Engineer: The target is a bacterial protein containing a polymerase nucleotidyl transferase domain, with this sequence: MAVKTLHTKDEILKLLEENREQIKEFGVSKLGLFGSYAKNEQTEESDMDFLVLFDEGQKNYDNLFHTAEYLESLFGCEVDVLTDKSISSWLKPYIDEHIVYVEFND

Our starting antibody Fv, numbered sequentially along each chain, is: VH: EVQLVQSGAEVKKPGESLRISCKGSGYLFALKYIEWVRQMPGKGLEWMGDIYPIDSDTNYSPSFQGHVTISADKSISTAYLQWSSLKASDTAMYYCAREKNRFRRGFKYWGQGTLVTVSS VL: DIVMTQTPLSLPVTPGEPASISCKSSQSVRKFVYGNLFLTWYLQKPGQSPQLLIYWASNRASGVPDRFSGSGSGTDFTLKISRVEAEDVGVYYCQNNDPGPVTFGQGTKLEIK

Structure prediction before any mutation:
Amino acid sequence: MAVKTLHTKDEILKLLEENREQIKEFGVSKLGLFGSYAKNEQTEESDMDFLVLFDEGQKNYDNLFHTAEYLESLFGCEVDVLTDKSISSWLKPYIDEHIVYVEFND
Amino acid sequence: EVQLVQSGAEVKKPGESLRISCKGSGYLFALKYIEWVRQMPGKGLEWMGDIYPIDSDTNYSPSFQGHVTISADKSISTAYLQWSSLKASDTAMYYCAREKNRFRRGFKYWGQGTLVTVSS
Amino acid sequence: DIVMTQTPLSLPVTPGEPASISCKSSQSVRKFVYGNLFLTWYLQKPGQSPQLLIYWASNRASGVPDRFSGSGSGTDFTLKISRVEAEDVGVYYCQNNDPGPVTFGQGTKLEIK
Repeated sequence: MAVKTLHTKDEILKLLEENREQIKEFGVSKLGLFGSYAKNEQTEESDMDFLVLFDEGQKNYDNLFHTAEYLESLFGCEVDVLTDKSISSWLKPYIDEHIVYVEFND
Repeated sequence: EVQLVQSGAEVKKPGESLRISCKGSGYLFALKYIEWVRQMPGKGLEWMGDIYPIDSDTNYSPSFQGHVTISADKSISTAYLQWSSLKASDTAMYYCAREKNRFRRGFKYWGQGTLVTVSS
Repeated sequence: DIVMTQTPLSLPVTPGEPASISCKSSQSVRKFVYGNLFLTWYLQKPGQSPQLLIYWASNRASGVPDRFSGSGSGTDFTLKISRVEAEDVGVYYCQNNDPGPVTFGQGTKLEIK
């Protein structure tokens, strides 16, 4: 039975920055951490939630899947990914309030 | 903790209407499909349909299209399964379930089931 | 719709012995972008809700013992239990978890004989 690693928000942000070059290879311009991990309320049953923004022309299922798969490997837990097309006006205030971004394009 | 909690058992007569519920907690309810599965007494599992609550994208098994209504109220994290006119053949256990995530890694989370009995 | 056919429908097994359940689909099970197959296995123990065992044909869900393994591709899939234990009693279902219509096999009842 695999033991799920329970990262803190600060550990997640640090690892994202340390691995930015690999994440950029998937065409990712920006990642937003939200949900329980962004609030440090995560449990062993929590998915790690990310909003993913892609460079022009890089949004496709291949890049979305590779991003999720890489993040799962990096953090040792289940990851769910969301693009900005999925955000409704109802959900947006919740995501905006607690979301923490890492931007990969300078 | 992710939980799906269903409404209690129902005893109904043919022709009556019914709505049963599935309340999700421990996750962002609107962002995960809720699946409905029927199990008739002594029989196997049958997928009925699902809903993506954030935009109400709803899909039905051809066997259930037009026979049930699947809906959700994301403001209270609840999905519904509804009949306008029950038949005796609707007697079954009804489960709601949720996928692990949107990459089709299977129905990881299941409600406890709602037993619906329809008899004259 | 894709029909999922399981064999056998009833599987009496002596404890400690292996077990094998076949699931055949009427059409090739679709692959996710990277070849991951939308083929899933569940166990429903007596009086319980179903529980996830295997996803993407061969990936064990969290907490599932390694005596369970899945294999196959195209239309032919197999769930194996290397050594059956008393707690494995129940009904096993395969599922085509295609983003289109989801369908289950009719179930295989595993019993201790």

What does the site look like?

Analyst: It spans helices, strands and loops, mixing acidic and hydrophobic side chains. Structures and outcomes here are all computed, not measured, with binding changes reflecting how a model rates each predicted interface.

Engineer: The start has no reliable pose, so no contacts to cite. Does light Y34K/N36L, in CDR-L1, compromise binding?

Analyst: No, it's a predicted improvement, and we keep both. Light K34 forms a salt bridge with target E69, and light L36 rests against target F65. Pairing charges beside a hydrophobic contact may help anchor the loop.

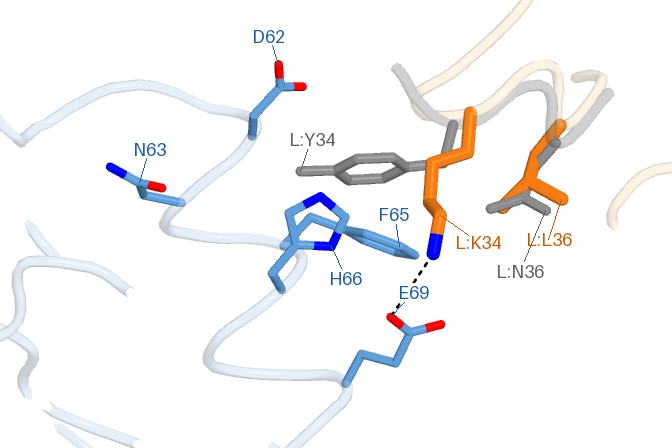
Light Y34K/N36L near target F65 and E69, with old side chains gray, new ones orange and target residues blue. These views use one predicted model apiece and draw its polar contacts as dashes; the description keeps to bonds found in a majority of the models.

Engineer: Heavy N101, in CDR-H3, lies against target D80, and light L36 against target F65. Give me a call on heavy N101R with light L36K: keep, cut, or indifferent?

Analyst: Keep; predicted binding improves. Light K36 still meets target F65, but heavy R101 only grazes target S86, and heavy K100 and R102 lose contacts. That doesn't explain the gain, though added positive charge may suit this acidic surface.

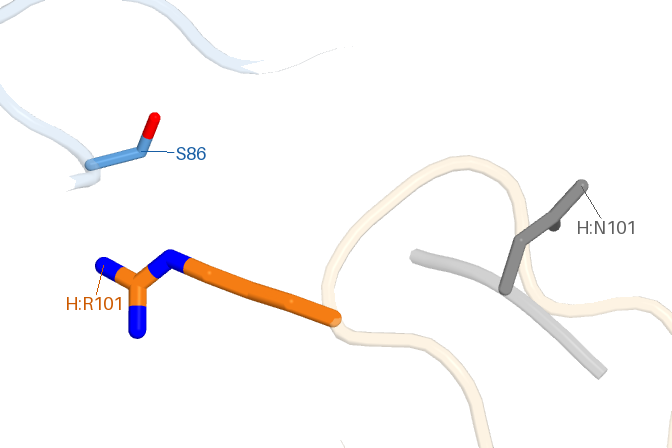
Heavy N101R near target S86, with the old binder overlaid on the new pose.

Engineer: Heavy L28 touches target F34, heavy I54 touches target L91, and heavy R102 packs and hydrogen-bonds with target Y61. Does heavy L28M/I54A/R102M sacrifice binding strength?

Analyst: No, modelled strength improves, so all three stay. Heavy M28 spreads across target F34, G35 and Y94, perhaps because methionine is flexible. The backbone of heavy A54 hydrogen-bonds to target S88, while heavy M102 and light F32 lie against target Y61. No single substitution can claim the credit.

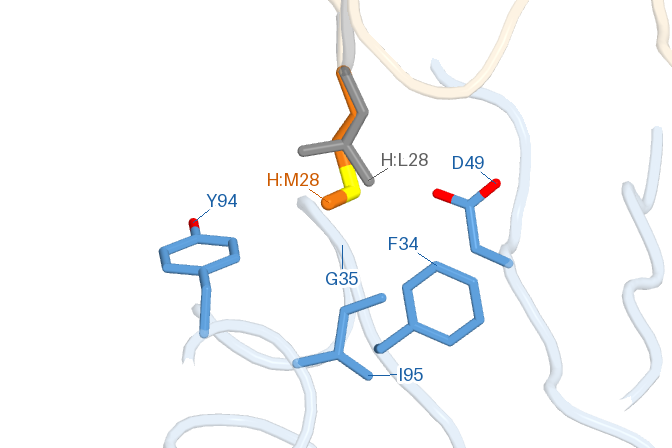
Heavy L28M beside target F34, G35 and Y94.

Engineer: Heavy L31, in CDR-H1, contacts target F34, L82 and L91; heavy D55 has no steady partner. Does heavy L31I/D55N undermine the best design so far?

Analyst: Yes, in the prediction it does. Heavy I31 loses target L82, and heavy N55 merely brushes target S88. Thinner hydrophobic packing may contribute, but either substitution could be responsible.

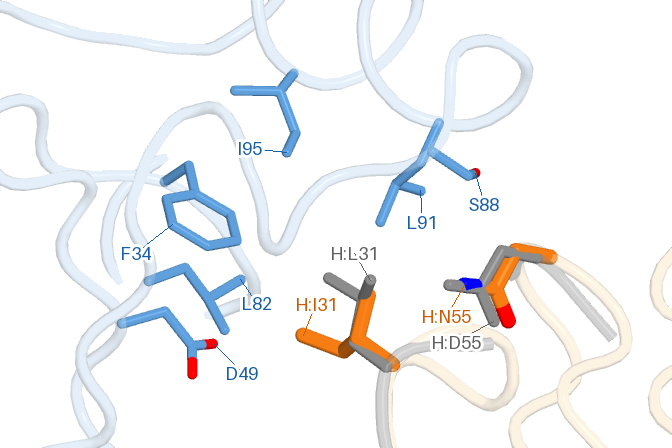
Heavy L31I/D55N among target F34, L82, S88 and L91.

Engineer: Light F32 sits against target Y61 and F65, and light F38 skims Y61. Can you tell me whether light F32R/F38Y improves or worsens binding?

Analyst: It worsens predicted binding. Neither new residue holds a contact, and heavy F103 also loses target Y61. Those target rings probably prefer nonpolar neighbors.

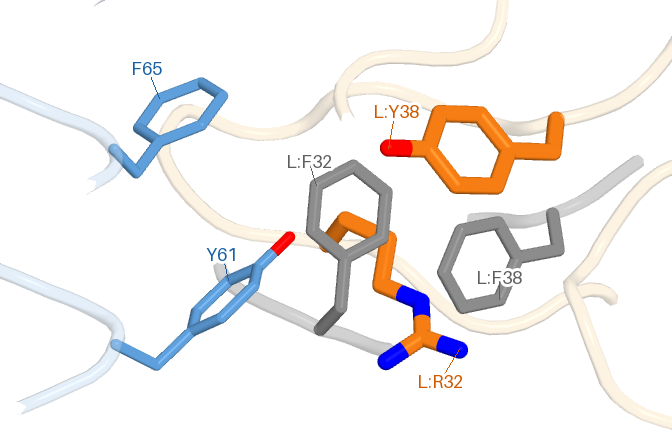
Light F32R/F38Y near target Y61 and F65.

Engineer: Heavy A54 bonds to target S88, heavy R101 touches target S86, and heavy R105 salt-bridges target E72 and lies along E78. Light V33 meets target Y61 and F65. What happens with heavy A54E/R101I/R105L plus light V33W?

Analyst: Predicted binding gets much weaker, and no dependable pose remains. Removing two arginines and adding a glutamate plausibly hurts against an acidic target, but there are no contacts to confirm that.

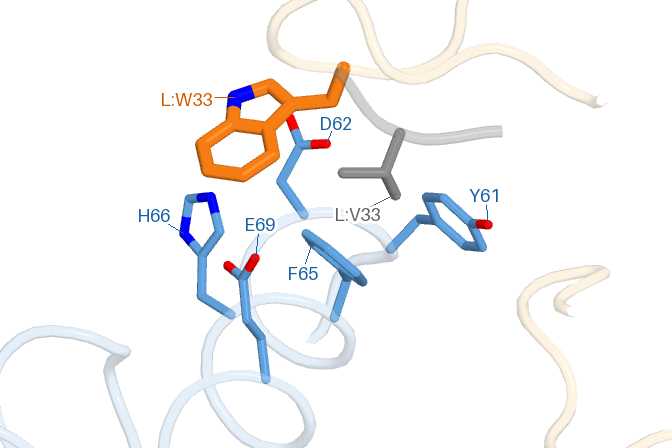
Light V33W with target Y61, D62 and F65.

Engineer: Heavy D55 lacks a stable contact, and heavy R98 just reaches target D47. Does heavy D55E/R98K compromise binding?

Analyst: Yes, severely, the model says. Heavy E55 grazes target K85, S86 and I87, and heavy K98 holds nothing. Heavy V2 and K100 lose hydrogen bonds to target E45 and V79, so these conservative swaps seem to disturb the wider fit.

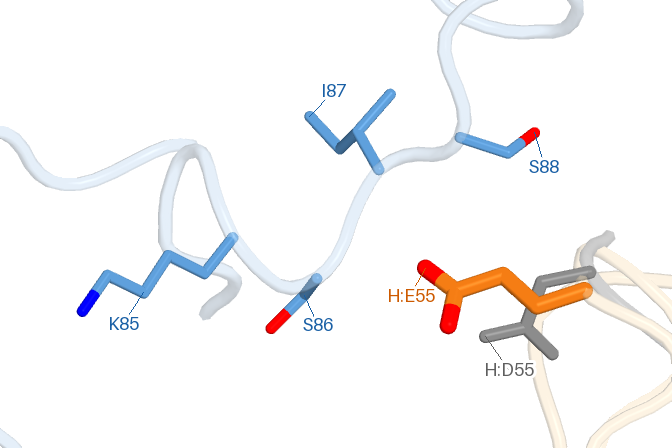
Heavy D55E beside target K85, S86 and I87.

Engineer: Heavy R98 still skims target D47, and heavy M102 leans on target Y61. Keep or cut heavy R98I/M102L?

Analyst: Cut; computed binding worsens sharply. Heavy L102 moves to target L64 and F65, and heavy I98 has no partner, although heavy K100 picks up target D47. The arginine may matter more than its faint contact suggests.

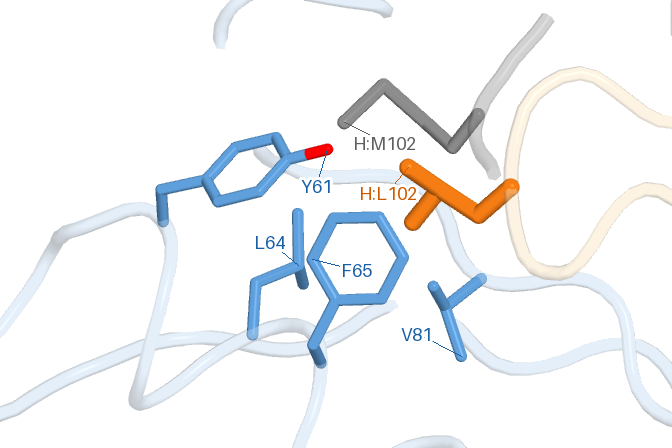
Heavy M102L near target Y61, L64 and F65.

Engineer: Heavy L31 touches target F34, L82 and L91; heavy F103 nestles among target Y61, L64, F65 and V81; heavy K108 brushes target E78. Does heavy L31I/F103L/K108D sacrifice strength?

Analyst: Yes, a great deal of predicted strength. Heavy I31 retains only target L82, and heavy L103 slides toward target F65, A68 and E72. Heavy D108 holds no contact, possibly repelled by target E78.

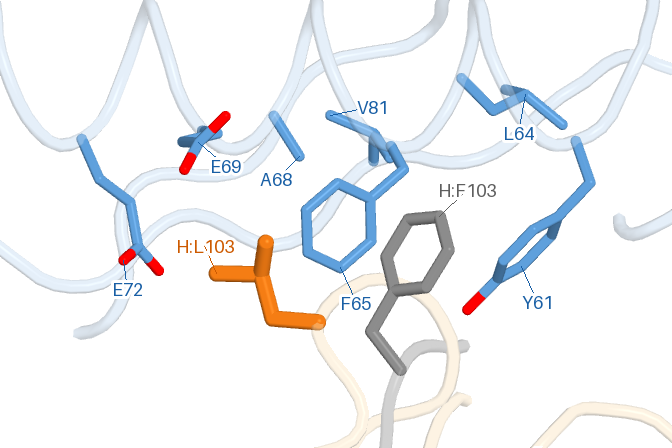
Heavy F103L amid target Y61, F65, A68 and E72.

Engineer: Heavy D55 remains unpartnered, while heavy R105 engages target E72 and E78. Does heavy D55G/R105M undermine what already works?

Analyst: Yes, heavily, by prediction. Neither new residue makes steady contact, the pose shifts, and heavy R101 takes over both glutamates while heavy K100 loses target V79 and D80. Neutral methionine cannot form the salt bridge that probably helped position CDR-H3.

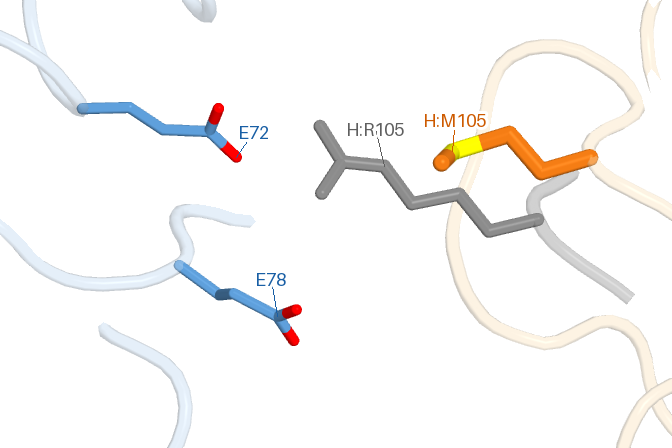
Heavy R105M with target E72 and E78.

Engineer: Heavy L31 contacts target F34, L82 and L91, and heavy A54 bonds to target S88. Light K34 now has no steady partner, and light F38 grazes target Y61. Does heavy L31I/A54H with light K34N/F38G improve or worsen binding?

Analyst: It greatly worsens predicted binding, leaving no trustworthy pose. Histidine could crowd the target near S88, or glycine could leave CDR-L1 unsupported, but both are guesses.

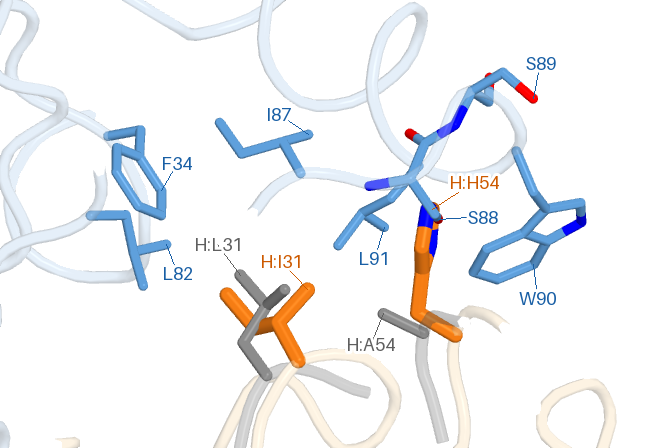
Heavy L31I/A54H near target F34, S88 and L91, with the variant overlaid on the earlier pose.

Engineer: Heavy L31 rests on target F34, L82 and L91, and heavy F103 on target Y61, L64, F65 and V81. Light K31 is unpartnered, and light V33 touches target Y61 and F65. What happens with heavy L31I/F103L plus light K31E/V33H?

Analyst: Predicted binding improves, and all four carry forward. Light H33 hydrogen-bonds to target D62 and packs against F65 and H66, a dual role valine cannot play; light E31 stays free. Heavy L103 keeps target Y61, L64 and V81, heavy I31 meets target F34 and D49, and heavy K32 and K100 gain salt bridges to target D49 and D47. The same heavy pair fared badly alongside heavy K108D, so its companions evidently matter.

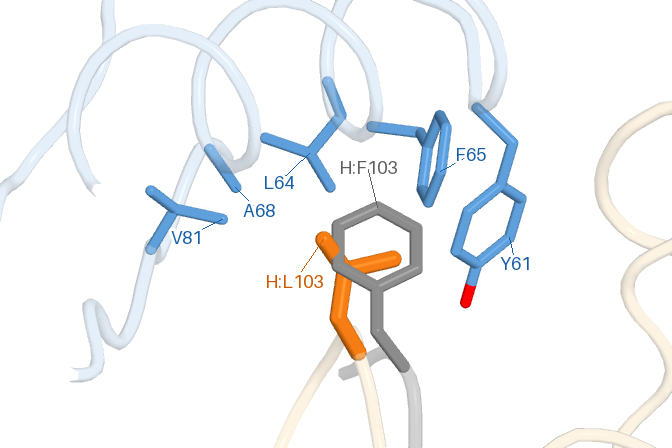
Heavy F103L among target Y61, L64 and V81.

Engineer: Heavy G26 skims target S46, and light F38 now presses on target Y61. Does heavy G26H with light F38Y compromise binding?

Analyst: Yes, the modelled loss is large. Heavy H26 only brushes target S36, light Y38 loosens from target Y61, and heavy V2 and K32 lose bonds to target E45 and D47. Histidine's bulk may displace CDR-H1, and tyrosine's hydroxyl may fit poorly.

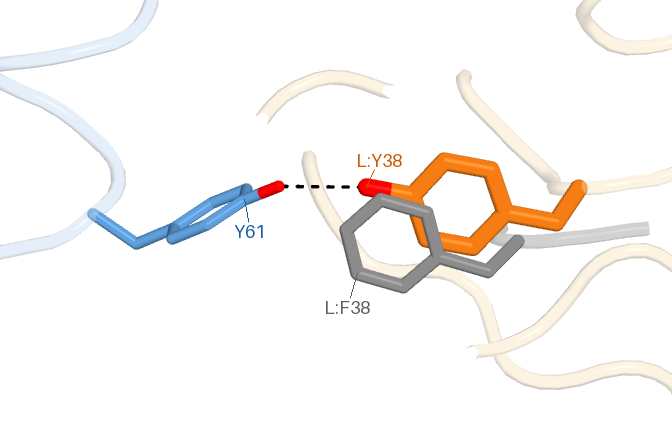
Light F38Y beside target Y61.

Engineer: Heavy I31 touches target F34 and D49, and heavy Y52, in CDR-H2, grazes target L82. Your call on heavy I31V/Y52F?

Analyst: Keep; binding is expected to improve. Heavy V31 retains target F34, and heavy F52 settles against target W90. Dropping the hydroxyl may favor that aromatic contact, outweighing contacts lost with target E45 and D47.

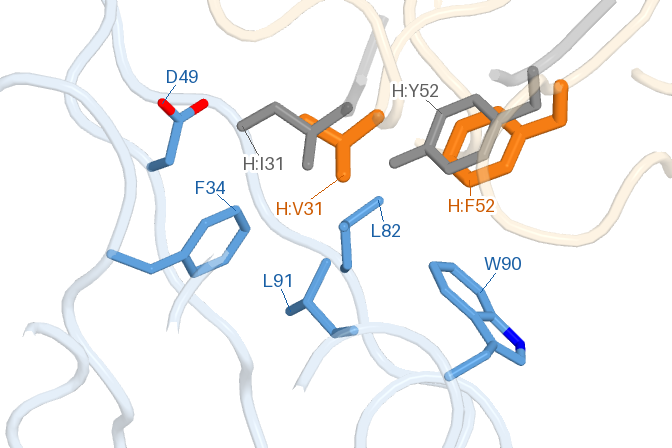
Heavy I31V/Y52F near target F34 and W90.

Engineer: Heavy R98 now salt-bridges target D47, and heavy L103 contacts target Y61, L64, F65 and V81. Does heavy R98Y/L103S sacrifice strength?

Analyst: Yes, predicted strength falls steeply. Heavy Y98 offers target D47 only a hydrogen bond, and heavy S103 just skirts target V79 and D80. Serine is probably too small and polar for the hydrophobic patch.

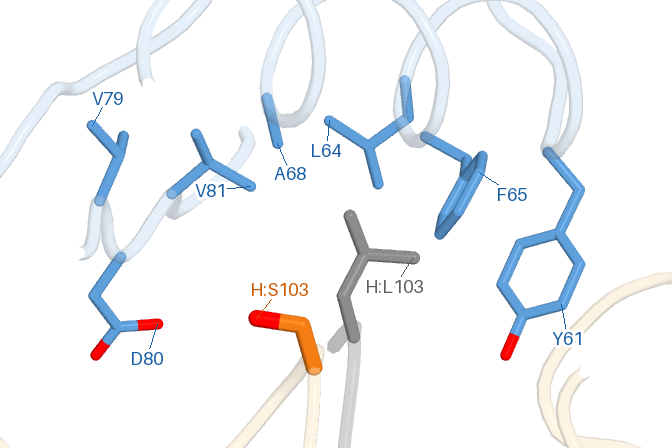
Heavy L103S near target Y61, L64, V79 and D80.

Engineer: Which design comes out best overall?

Analyst: The one that added heavy I31V/Y52F, with a confident interface and far better predicted binding than the start: VH: EVQLVQSGAEVKKPGESLRISCKGSGYMFAVKYIEWVRQMPGKGLEWMGDIFPADSDTNYSPSFQGHVTISADKSISTAYLQWSSLKASDTAMYYCAREKRMLRRGFKYWGQGTLVTVSS VL: DIVMTQTPLSLPVTPGEPASISCKSSQSVREFHKGKLFLTWYLQKPGQSPQLLIYWASNRASGVPDRFSGSGSGTDFTLKISRVEAEDVGVYYCQNNDPGPVTFGQGTKLEIK

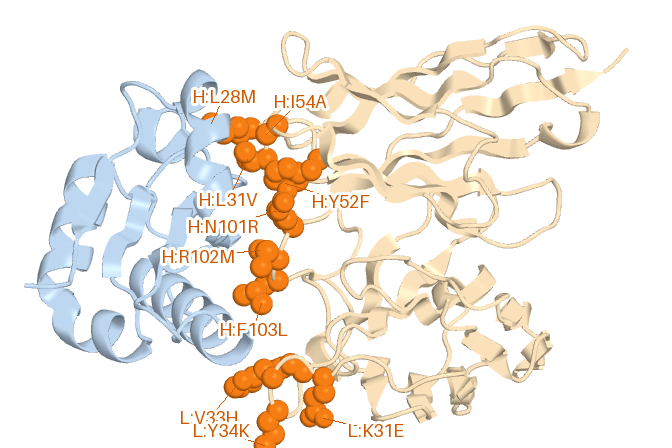
The final complex, with the target pale blue, the binder pale orange and side chains that differ from the start as orange spheres.

Engineer: So what does this target want from a binder?

Analyst: The predictions favor hydrophobic side chains on two patches. Target Y61, L64, F65 and V81 take heavy M102 and L103 with light F32 and F38, while light H33 bonds to neighboring target D62. Target F34 and W90 take heavy M28, V31 and F52, with small heavy A54 alongside.

They also favor positive charges facing the acids: heavy K32 for target D49 and D80, heavy R98 for D47, heavy R101 for D84, heavy R105 for E72, and heavy K100 and K108 for E78.

They argue against replacing heavy R98, R105 or D55 or light F38, reversing the charge of heavy K108, enlarging heavy G26 or A54, or putting serine at heavy 103. Each was tried only in combination, so the individual blame is inferred.